# An antibody interface with a Roseateles DUF7674 protein

The site on this DUF7674 family protein from Roseateles poses a mixed chemical problem. Its helices and loops present aromatic and aliphatic side chains among acidic groups and an arginine, so a binder must cover nonpolar surface while accommodating charges that are costly to strip of water.

Target sequence: MTLIELYNSLRERYPGISQKADGLHTRLWGPPEPDFAYVWFESLAIAINLEMAAEVDPATYKSLLNYLDGALAGGSTELRDCLDAGFMENLFWQIASVKARPYWEITPKRLREFHVAFHGRSPLA

Starting antibody Fv: VH: EVQLVESGGGVVQPGGSLRLSCAASGFIFSYKDMSWIRQAPGKGLEWVSGIQFIGDSIYYRDSVKGRFTISRDNSRKTLYLQMNSLRAEDTAVYYCARSAPAELYRASFDYWGQGTTVTVSS VL: DIVMTQTPLSLPVTPGEPASISCRSNQDLSFDDDINILEWYLQKPGQSPRLLIYKASDRLSGVPDRFSGSGAGTDFTLRISRVEAEDVGVYYCMQVLDGRATFGQGTKVDIK

In silico complex, binder last:
């Protein structure tokens, strides 16, 4: 699976959070386009962070996180790098530990590993 | 751990050239925007140039445009600044910086190097 | 070109007292009527700069809560509620609205 295929698939499968990500993306880059998929995943992470800060039930996003994890297994190097540096580096950024915990606990292991590898700690520390 | 290490500074006469390098580690270099920021002795911070990873967009402050060239080599995880036609006013410590994560501050500088010194004097 | 003007340029302070630094832009820094693309940096003596405040008022994790940012549009303020000895250094505001960054001149905060 390519990064662009994942990008198109997420927008179809998860239109609610994708619209929120589109809003954030558009502020920097204009209307979302497949060639800008990498930075869209940064905006997706920020959109979910805002949901964490608002204490939205993490169950809402469990299937999305599992879908991203599944995409790693057959994904391109670009897809893996995007989920590492575009998405997981930014997920949980500046989120208080108490609000991050419910989301961290449902985040798949491979995605958690990207986050810890970059930041040197979990968001709960 | 993110590290940015500048090198290539030195003493050069007016009209001379230098090439600065910034070696990056601890992050996926190819997916980060990078900038050069300088500070003349006893003076403030001055952004010099930036390079985006998407679209290969390159920006310069007006006073260096046409004389300086920013570039990157993603395979070597290295940012470059080629400085030609150097002037006394280009004397400064040159810092390499990467963009902070999240939202609308992609040019925001969450990690900085220690700097390399360029001295332009006769 | 966006120009950032800081006042004062030098700010001697007594430890425990408040300090305020003003930053003015010649152009509106608001984005989508909601977010101000304005940051504050501190450079301590002998160190590289570090980010303190982003989006005019949001404190970076690990920055003490005695630091606060406020303002919108063209006028912004960094406030230190009780200055401590480790707060000495030069403070810069910075904008990045157009992909090109511009720093203010800096405000040197020093202990009397």

All structures and binding effects here are computed, not measured. Binder residues carry H: or L: for the heavy or light chain, target residues have no prefix, and numbering is sequential along each chain. Each candidate is built on and compared with the reference, the best design so far.

## The aromatic patch around Phe36 and Tyr38

The first candidate is H:Y31V/H:I54V/L:Y54L/L:R59L. Originally, H:Tyr31 lies against Tyr38 and Asp81, H:Ile54 against Phe36 and L:Tyr54 against Trp93, while L:Arg59 grazes Gln94. Basically, these edits leave predicted binding about where it was, and the reference stands. H:Val31 keeps Tyr38, H:Val54 reaches Trp29, Phe36 and Val39, L:Leu54 keeps Trp93, and L:Leu59 makes a backbone hydrogen bond to Gln94. These nonpolar replacements may preserve enough packing to break even.

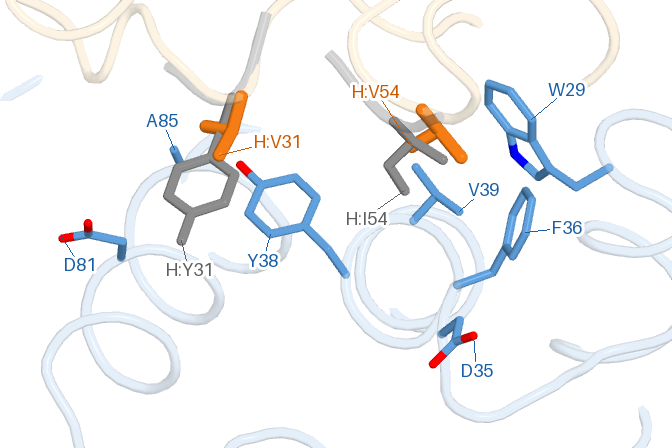
H:I54V and H:Y31V near Trp29, Phe36, Tyr38 and Asp81, with old side chains gray, new ones orange and target residues blue. In every panel, a dashed line is a polar contact in that particular model; some don't hold up in repeat predictions, and the text doesn't count them.

H:I28T/H:I54F/H:L104M/H:R106Q alters H:Ile28, which covers Asp81, Asp84 and Ala85, H:Ile54 beside Phe36, H:Leu104 beside Arg27 and Leu28, and H:Arg106, salt-bridged to Glu42. Within the binder, this change greatly decreases predicted affinity. No reliable pose emerges, so contacts cannot explain the loss, although removing a positive charge near Glu42 may contribute.

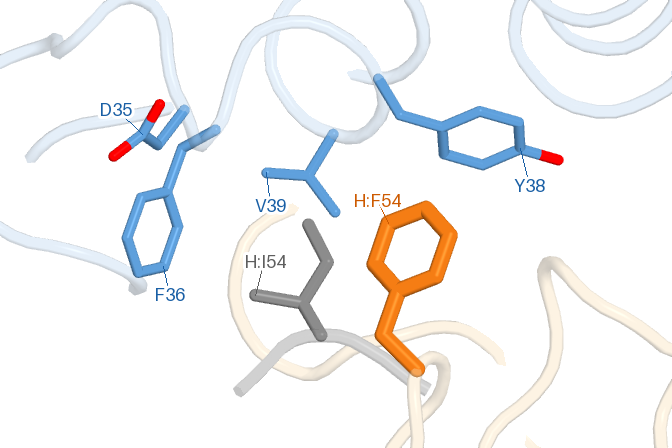
H:I54F beside Phe36, Tyr38 and Val39, with the variant laid onto the earlier design's pose.

## Arg27, Trp93 and CDR-H3

H:E103S/L:D32G replaces H:Glu103, which touches Ile46, and L:Asp32, which forms a salt bridge with Arg27. Following these edits, the binder is predicted to bind more weakly. H:Ser103 contacts Glu42 instead, and L:Gly32 only skims Arg27. Either the lost ion pair or the shortened CDR-H3 side chain could be responsible.

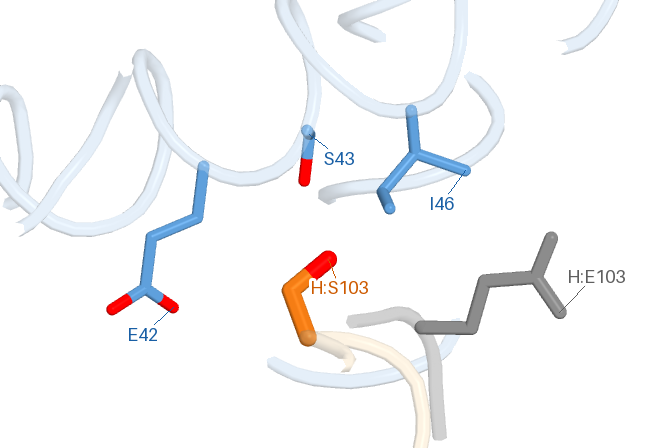
H:E103S with Glu42, Ser43 and Ile46.

H:D110L/L:D32G removes the same salt bridge and changes H:Asp110, which has no consistent target contact. The pair pushes predicted binding sharply upward and becomes the reference. H:Leu110 brushes Trp93, while L:Gly32 leaves Arg27. Leucine plausibly suits the neighborhood of an indole ring better than a carboxylate does, but neither edit is tested alone, and so light a contact hardly explains the size of the gain.

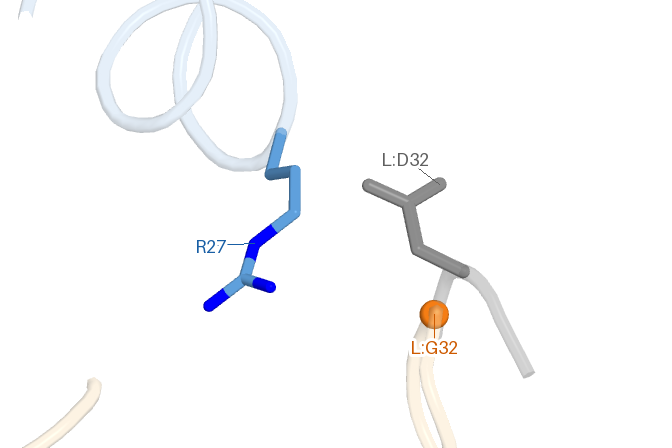
L:D32G with Arg27.

H:R98N/L:L60Y changes H:Arg98, which pairs with Glu89 and touches Phe118, and L:Leu60, which rests on Trp93. The change greatly decreases the binder's modelled affinity. L:Tyr60 still meets Trp93, but H:Asn98 disengages, H:Lys32 loses its hydrogen bond to the Ala85 backbone, and H:Tyr111 leaves Phe118. A short, neutral asparagine probably cannot replace arginine opposite Glu89.

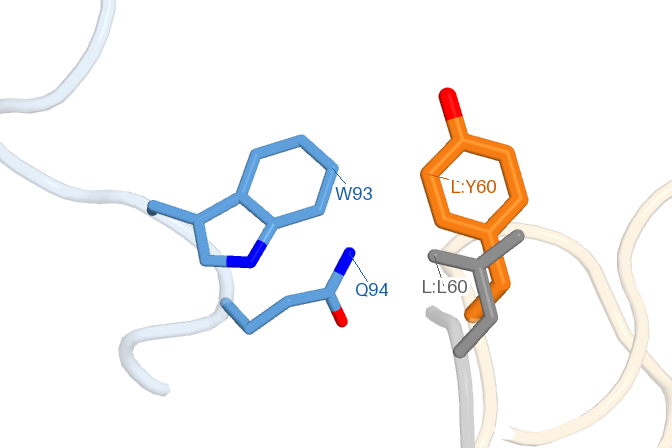
L:L60Y beside Trp93 and Gln94.

H:I28T/H:E103F revisits H:Ile28, over Asp81, Asp84 and Ala85, and H:Glu103, against Ile46. Following these edits, computed binding is much weaker. H:Thr28 retains only Asp81, and H:Phe103 makes glancing contacts with Leu28, Trp29, Glu42, Ile46 and Asn90. Threonine appears to give up helix coverage, while the new ring finds no snug seat.

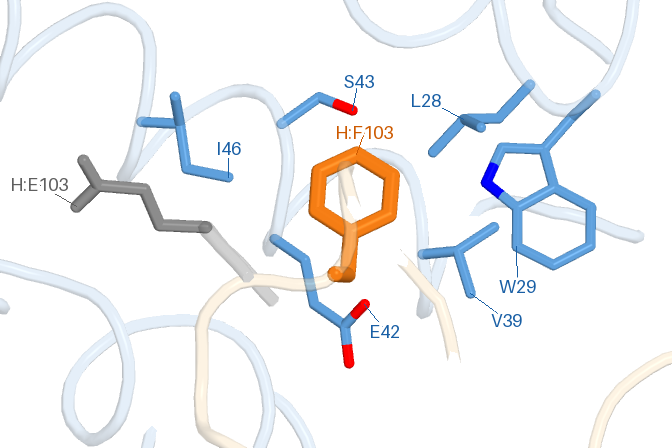
H:E103F among Leu28, Trp29, Glu42 and Ile46, with the old binder laid onto the new pose.

H:I58T/L:S30L/L:G32D/L:L97R changes four residues, none in stable contact with the target. Together, the edits push predicted binding far upward, and this candidate, still carrying H:Leu110, becomes the reference. The restored L:Asp32 pairs with Arg27, while the other edited residues remain off the target. Arg27 also gains a backbone hydrogen bond from H:Glu103 and contact with H:Leu104, and H:Arg106 hydrogen-bonds to Asn90. Better enclosure of Arg27 is a likely contributor, although indirect effects of the other edits cannot be separated from it.

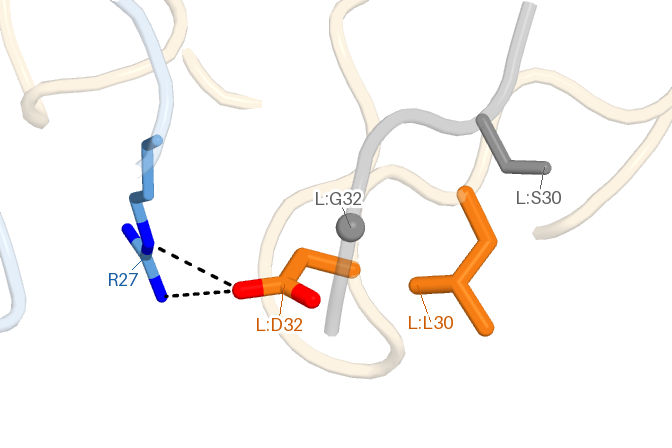
L:G32D and L:S30L with Arg27.

## The acidic stretch and the CDR-H3 tip

H:I28R/H:I54F/H:R98Y/H:P101M alters H:Ile28 on Asp81, Asp84 and Ala85, H:Ile54 on Trp29, Phe36 and Val39, H:Arg98 opposite Glu89, and H:Pro101 on Leu28. Within the binder, this combination greatly lowers expected affinity. H:Arg28 forms salt bridges with Asp81 and Asp84, and H:Met101 reaches Glu89, Trp93 and Phe118. However, H:Tyr98 gives up the Glu89 bridge, H:Phe54 misses Val39, and H:Glu103 releases Arg27 and Leu28. The new ion pairs apparently cannot offset these losses.

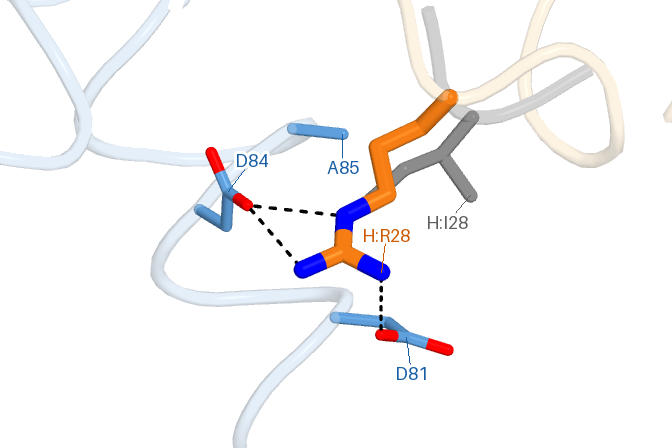
H:I28R beside Asp81, Asp84 and Ala85.

H:F53V/H:R98M/H:L104V/L:D32E changes H:Phe53, against Tyr38 and Val39, and H:Leu104, among Leu24, Arg27, Leu28 and Ile46, along with salt-bridge partners of Glu89 and Arg27. Following these edits, the binder is expected to bind far more weakly. In the shifted pose, H:Val53 stays engaged and L:Glu32 still pairs with Arg27, but H:Met98 loses Glu89 and H:Val104 scarcely reaches the target. A missing charge and an underfilled hydrophobic patch are both plausible causes.

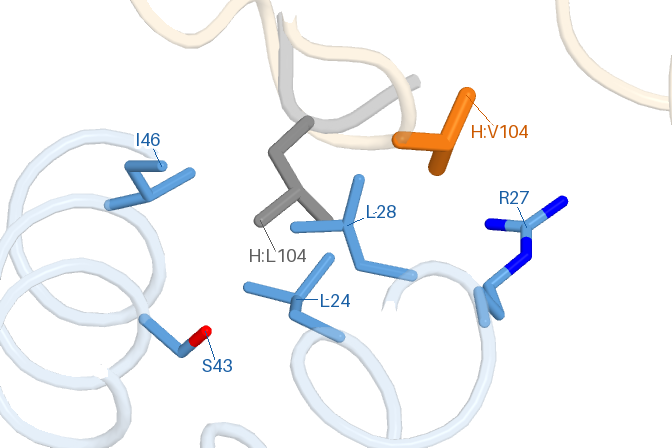
H:L104V with Leu24, Arg27, Leu28 and Ile46.

H:E103Y/H:S108G/L:F31Y/L:D32G involves the neighbors of Arg27: H:Glu103 makes a backbone hydrogen bond to it and touches Leu28, L:Phe31 lies against it, and L:Asp32 balances its charge. H:Ser108 has no persistent contact. The set pushes modelled binding steeply downward. Of the new residues, only L:Tyr31 meets the target, faintly, and H:Leu104 also leaves Arg27. Dismantling the cluster around this arginine probably accounts for much of the drop.

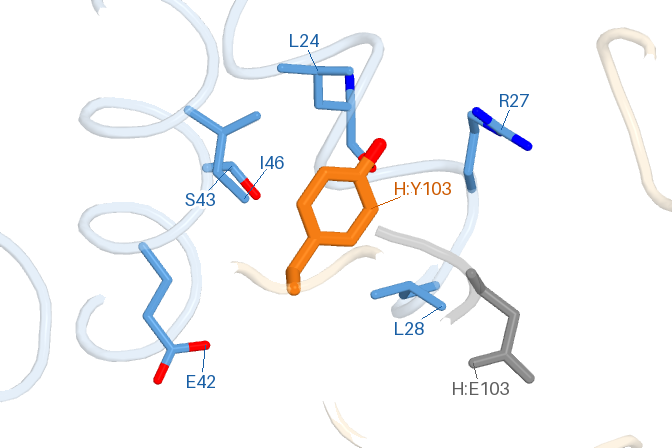
H:E103Y with Arg27, Leu28, Glu42 and Ile46, with the old binder laid onto the new pose.

H:I54A/H:L104F shrinks the side chain on Trp29, Phe36 and Val39 and enlarges the one on Leu24, Arg27, Leu28 and Ile46. The change greatly decreases computed affinity. H:Ala54 keeps only Trp29, H:Phe104 keeps only Leu24 and Ile46, and H:Glu103 loses Arg27 and Leu28. Alanine seems too small for its patch, and phenylalanine may fit poorly enough to displace the loop.

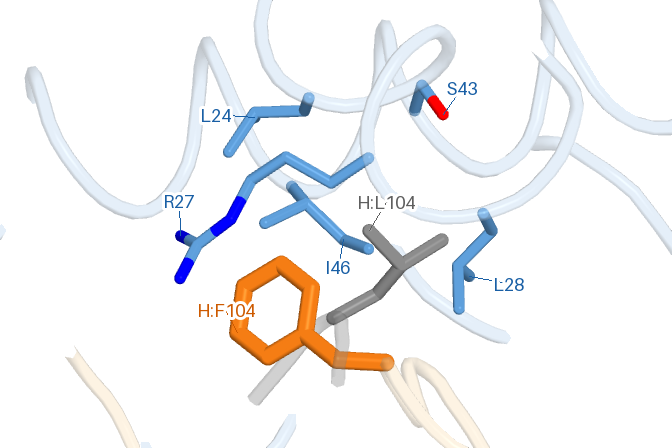
H:L104F with Leu24, Arg27, Leu28 and Ile46.

## Around Asn90, Trp93 and Gln94

H:Y31F/H:R106E changes H:Tyr31, on Tyr38 and Asp81, and H:Arg106, which lies along Ile46 and hydrogen-bonds to Asn90. Following this pair, predicted binding is far weaker. The complex is too uncertain to assign contacts. Charge reversal near Glu42, the arginine's partner in the starting design, could be repulsive, though the missing tyrosine hydroxyl may also matter.

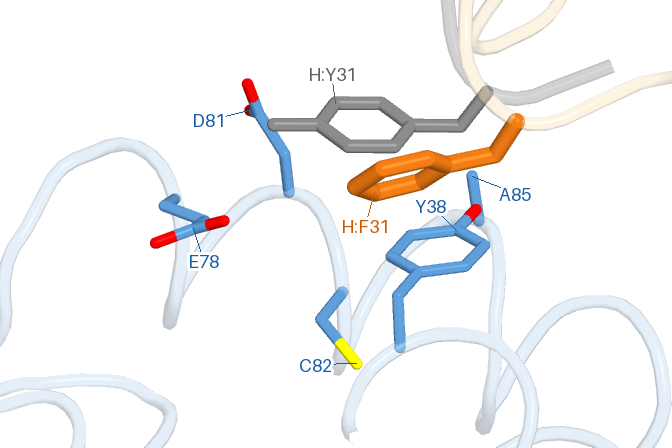
H:Y31F near Tyr38, Glu78 and Asp81, with the variant laid onto the earlier design's pose.

H:I54L/L:L60N replaces H:Ile54, on Trp29, Phe36 and Val39, and L:Leu60, at the fringe of Trp93 and Gln94. Basically, the pair pushes expected binding downward. H:Leu54 keeps the same partners, whereas L:Asn60 only grazes Gln94, and L:Ser61 trades its backbone hydrogen bond to Gln94 for a hydrogen bond to Arg121. Added polarity beside Trp93 may be the cost, though leucine could also fit less closely than isoleucine.

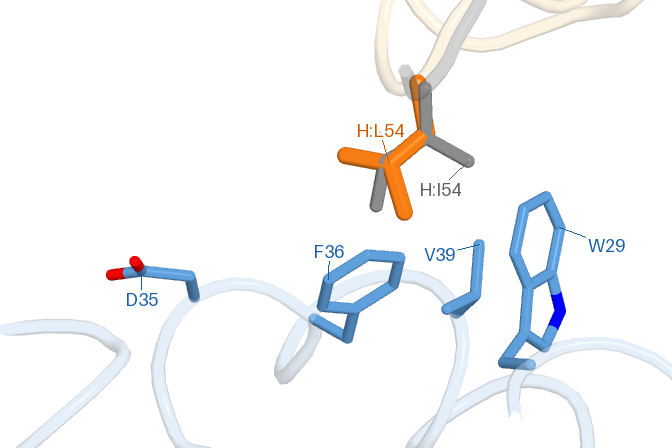
H:I54L among Trp29, Phe36 and Val39.

In H:S99P/H:R106G/H:S108G/L:A101P, the only replaced residue that steadily touches the target is H:Arg106, at Ile46 and Asn90. Within the binder, the change decreases modelled affinity. None of the new residues engages the target, H:Pro101 moves from Leu28 to Glu89 and Asn90, and H:Glu103 releases Arg27 and Leu28. Besides removing the arginine, the prolines and glycines may change the loop's preferred shape.

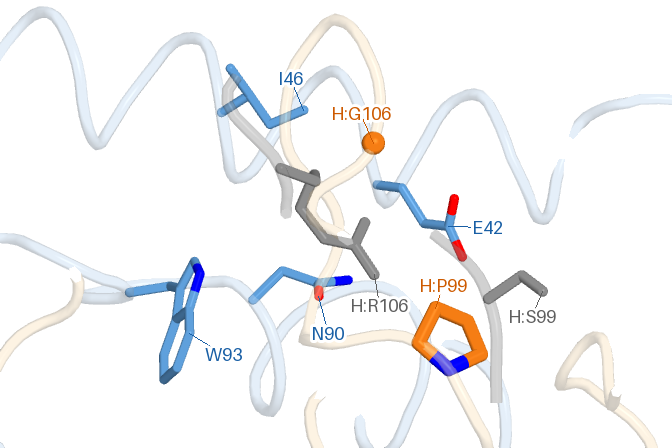
H:R106G and H:S99P with Glu42, Ile46, Asn90 and Trp93.

## CDR-H1 and the light-chain rim

H:Y31E/H:L104I/L:D32T/L:Y54W alters H:Tyr31 on Tyr38 and Asp81, H:Leu104 in the Leu24 and Leu28 patch, L:Asp32 opposite Arg27, and L:Tyr54 on Trp93 and Gln94. Following these edits, the binder is computed to bind much more weakly. H:Glu31 hydrogen-bonds to Tyr38 but sits near the like-charged Asp81. H:Ile104 keeps only Ile46, L:Trp54 only Trp93, and L:Thr32 cannot form the salt bridge. Repulsion and lost contacts probably compound each other.

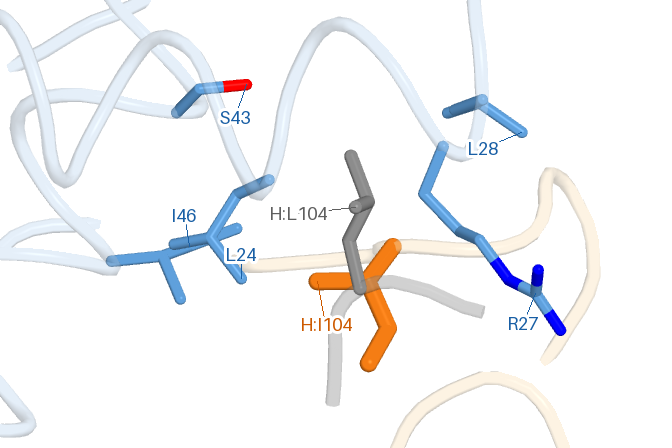
H:L104I with Leu24, Arg27, Leu28 and Ile46.

H:K32D/H:E103Y/L:F31I/L:S61R changes H:Lys32, which bonds to Glu89 and the Ala85 backbone, H:Glu103 and L:Phe31 at Arg27, and L:Ser61, with its backbone hydrogen bond to Gln94. The set drives predicted binding far downward. L:Arg61 adds hydrogen bonds to Ser97 and the backbone of Pro123 and Ala125, but H:Asp32 puts negative charge beside Glu89, and H:Tyr103 and L:Ile31 disengage. Extra bonds at the rim seem unable to repay these central losses.

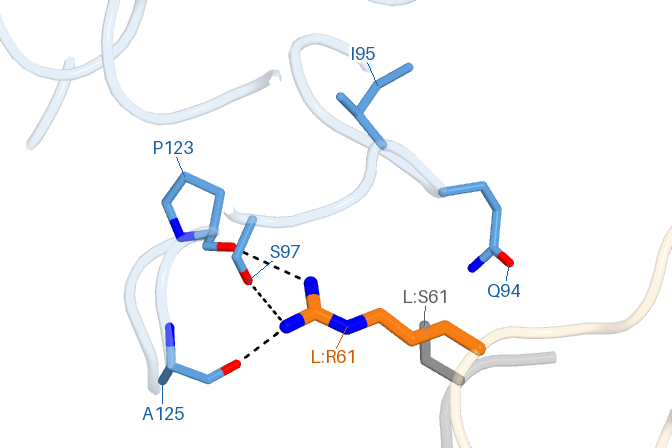
L:S61R beside Gln94, Ser97, Pro123 and Ala125.

H:L110T/L:Y54S replaces H:Leu110, now resting on Trp93, and L:Tyr54, which covers Trp93 and Gln94. The change greatly reduces the binder's expected affinity. Neither new residue holds a contact, H:Pro101 leaves Leu28, and H:Glu103 loses Arg27 and Leu28. Small polar side chains probably cover the indole poorly, even though H:Ala100 now reaches it.

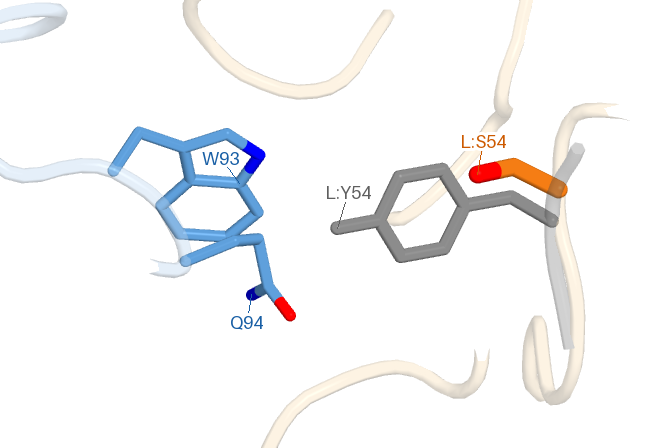
L:Y54S with Trp93 and Gln94.

## The whole interface

The best design overall carries H:I58T/H:D110L/L:S30L/L:L97R, with the original L:Asp32 restored. Its predicted binding is far better than that of the starting Fv, and its interface is modelled with confidence.

Final antibody Fv: VH: EVQLVESGGGVVQPGGSLRLSCAASGFIFSYKDMSWIRQAPGKGLEWVSGIQFIGDSTYYRDSVKGRFTISRDNSRKTLYLQMNSLRAEDTAVYYCARSAPAELYRASFLYWGQGTTVTVSS VL: DIVMTQTPLSLPVTPGEPASISCRSNQDLLFDDDINILEWYLQKPGQSPRLLIYKASDRLSGVPDRFSGSGAGTDFTLRISRVEAEDVGVYYCMQVRDGRATFGQGTKVDIK

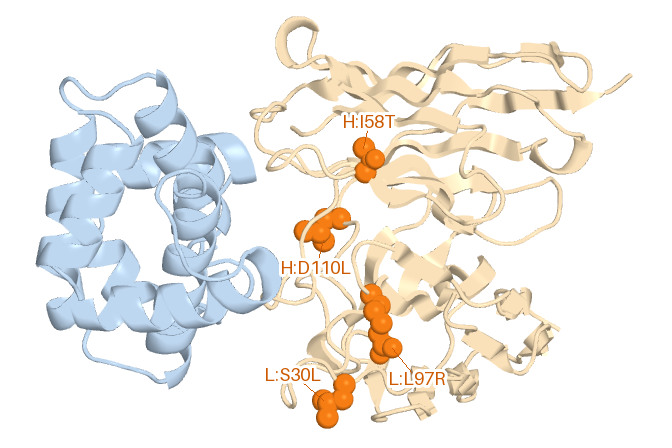
The final complex, with the target pale blue, the binder pale orange and side chains that differ from the start as orange spheres.

Because every candidate combines edits, preferences at single positions remain inferences. The predictions favor matched charges: positive H:Lys32 and H:Arg98 at Glu89, and acidic L:Asp32 and L:Asp34 at Arg27, supported by the L:Phe31 ring and the backbone hydrogen bond from H:Glu103. They also favor a long hydrogen-bond donor, H:Arg106, along Ile46 and Asn90.

On the nonpolar surfaces, shape appears to matter alongside hydrophobicity. The favored arrangement puts H:Leu104 among Leu24, Leu28 and Ile46, a medium aliphatic residue such as H:Ile54 on Trp29, Phe36 and Val39, and H:Leu110 and L:Tyr54 on Trp93. H:Ile28 covers the helix at Ala85, while H:Tyr31 and H:Phe53 meet Tyr38.

The predictions disfavor acidic replacements for H:Tyr31, H:Lys32 or H:Arg106, small polar residues around Trp93, and aromatic replacements for H:Glu103 or H:Leu104. They also weigh against gaining contacts elsewhere at the price of the Glu89 salt bridges or the hold of CDR-H3 on Arg27 and Leu28.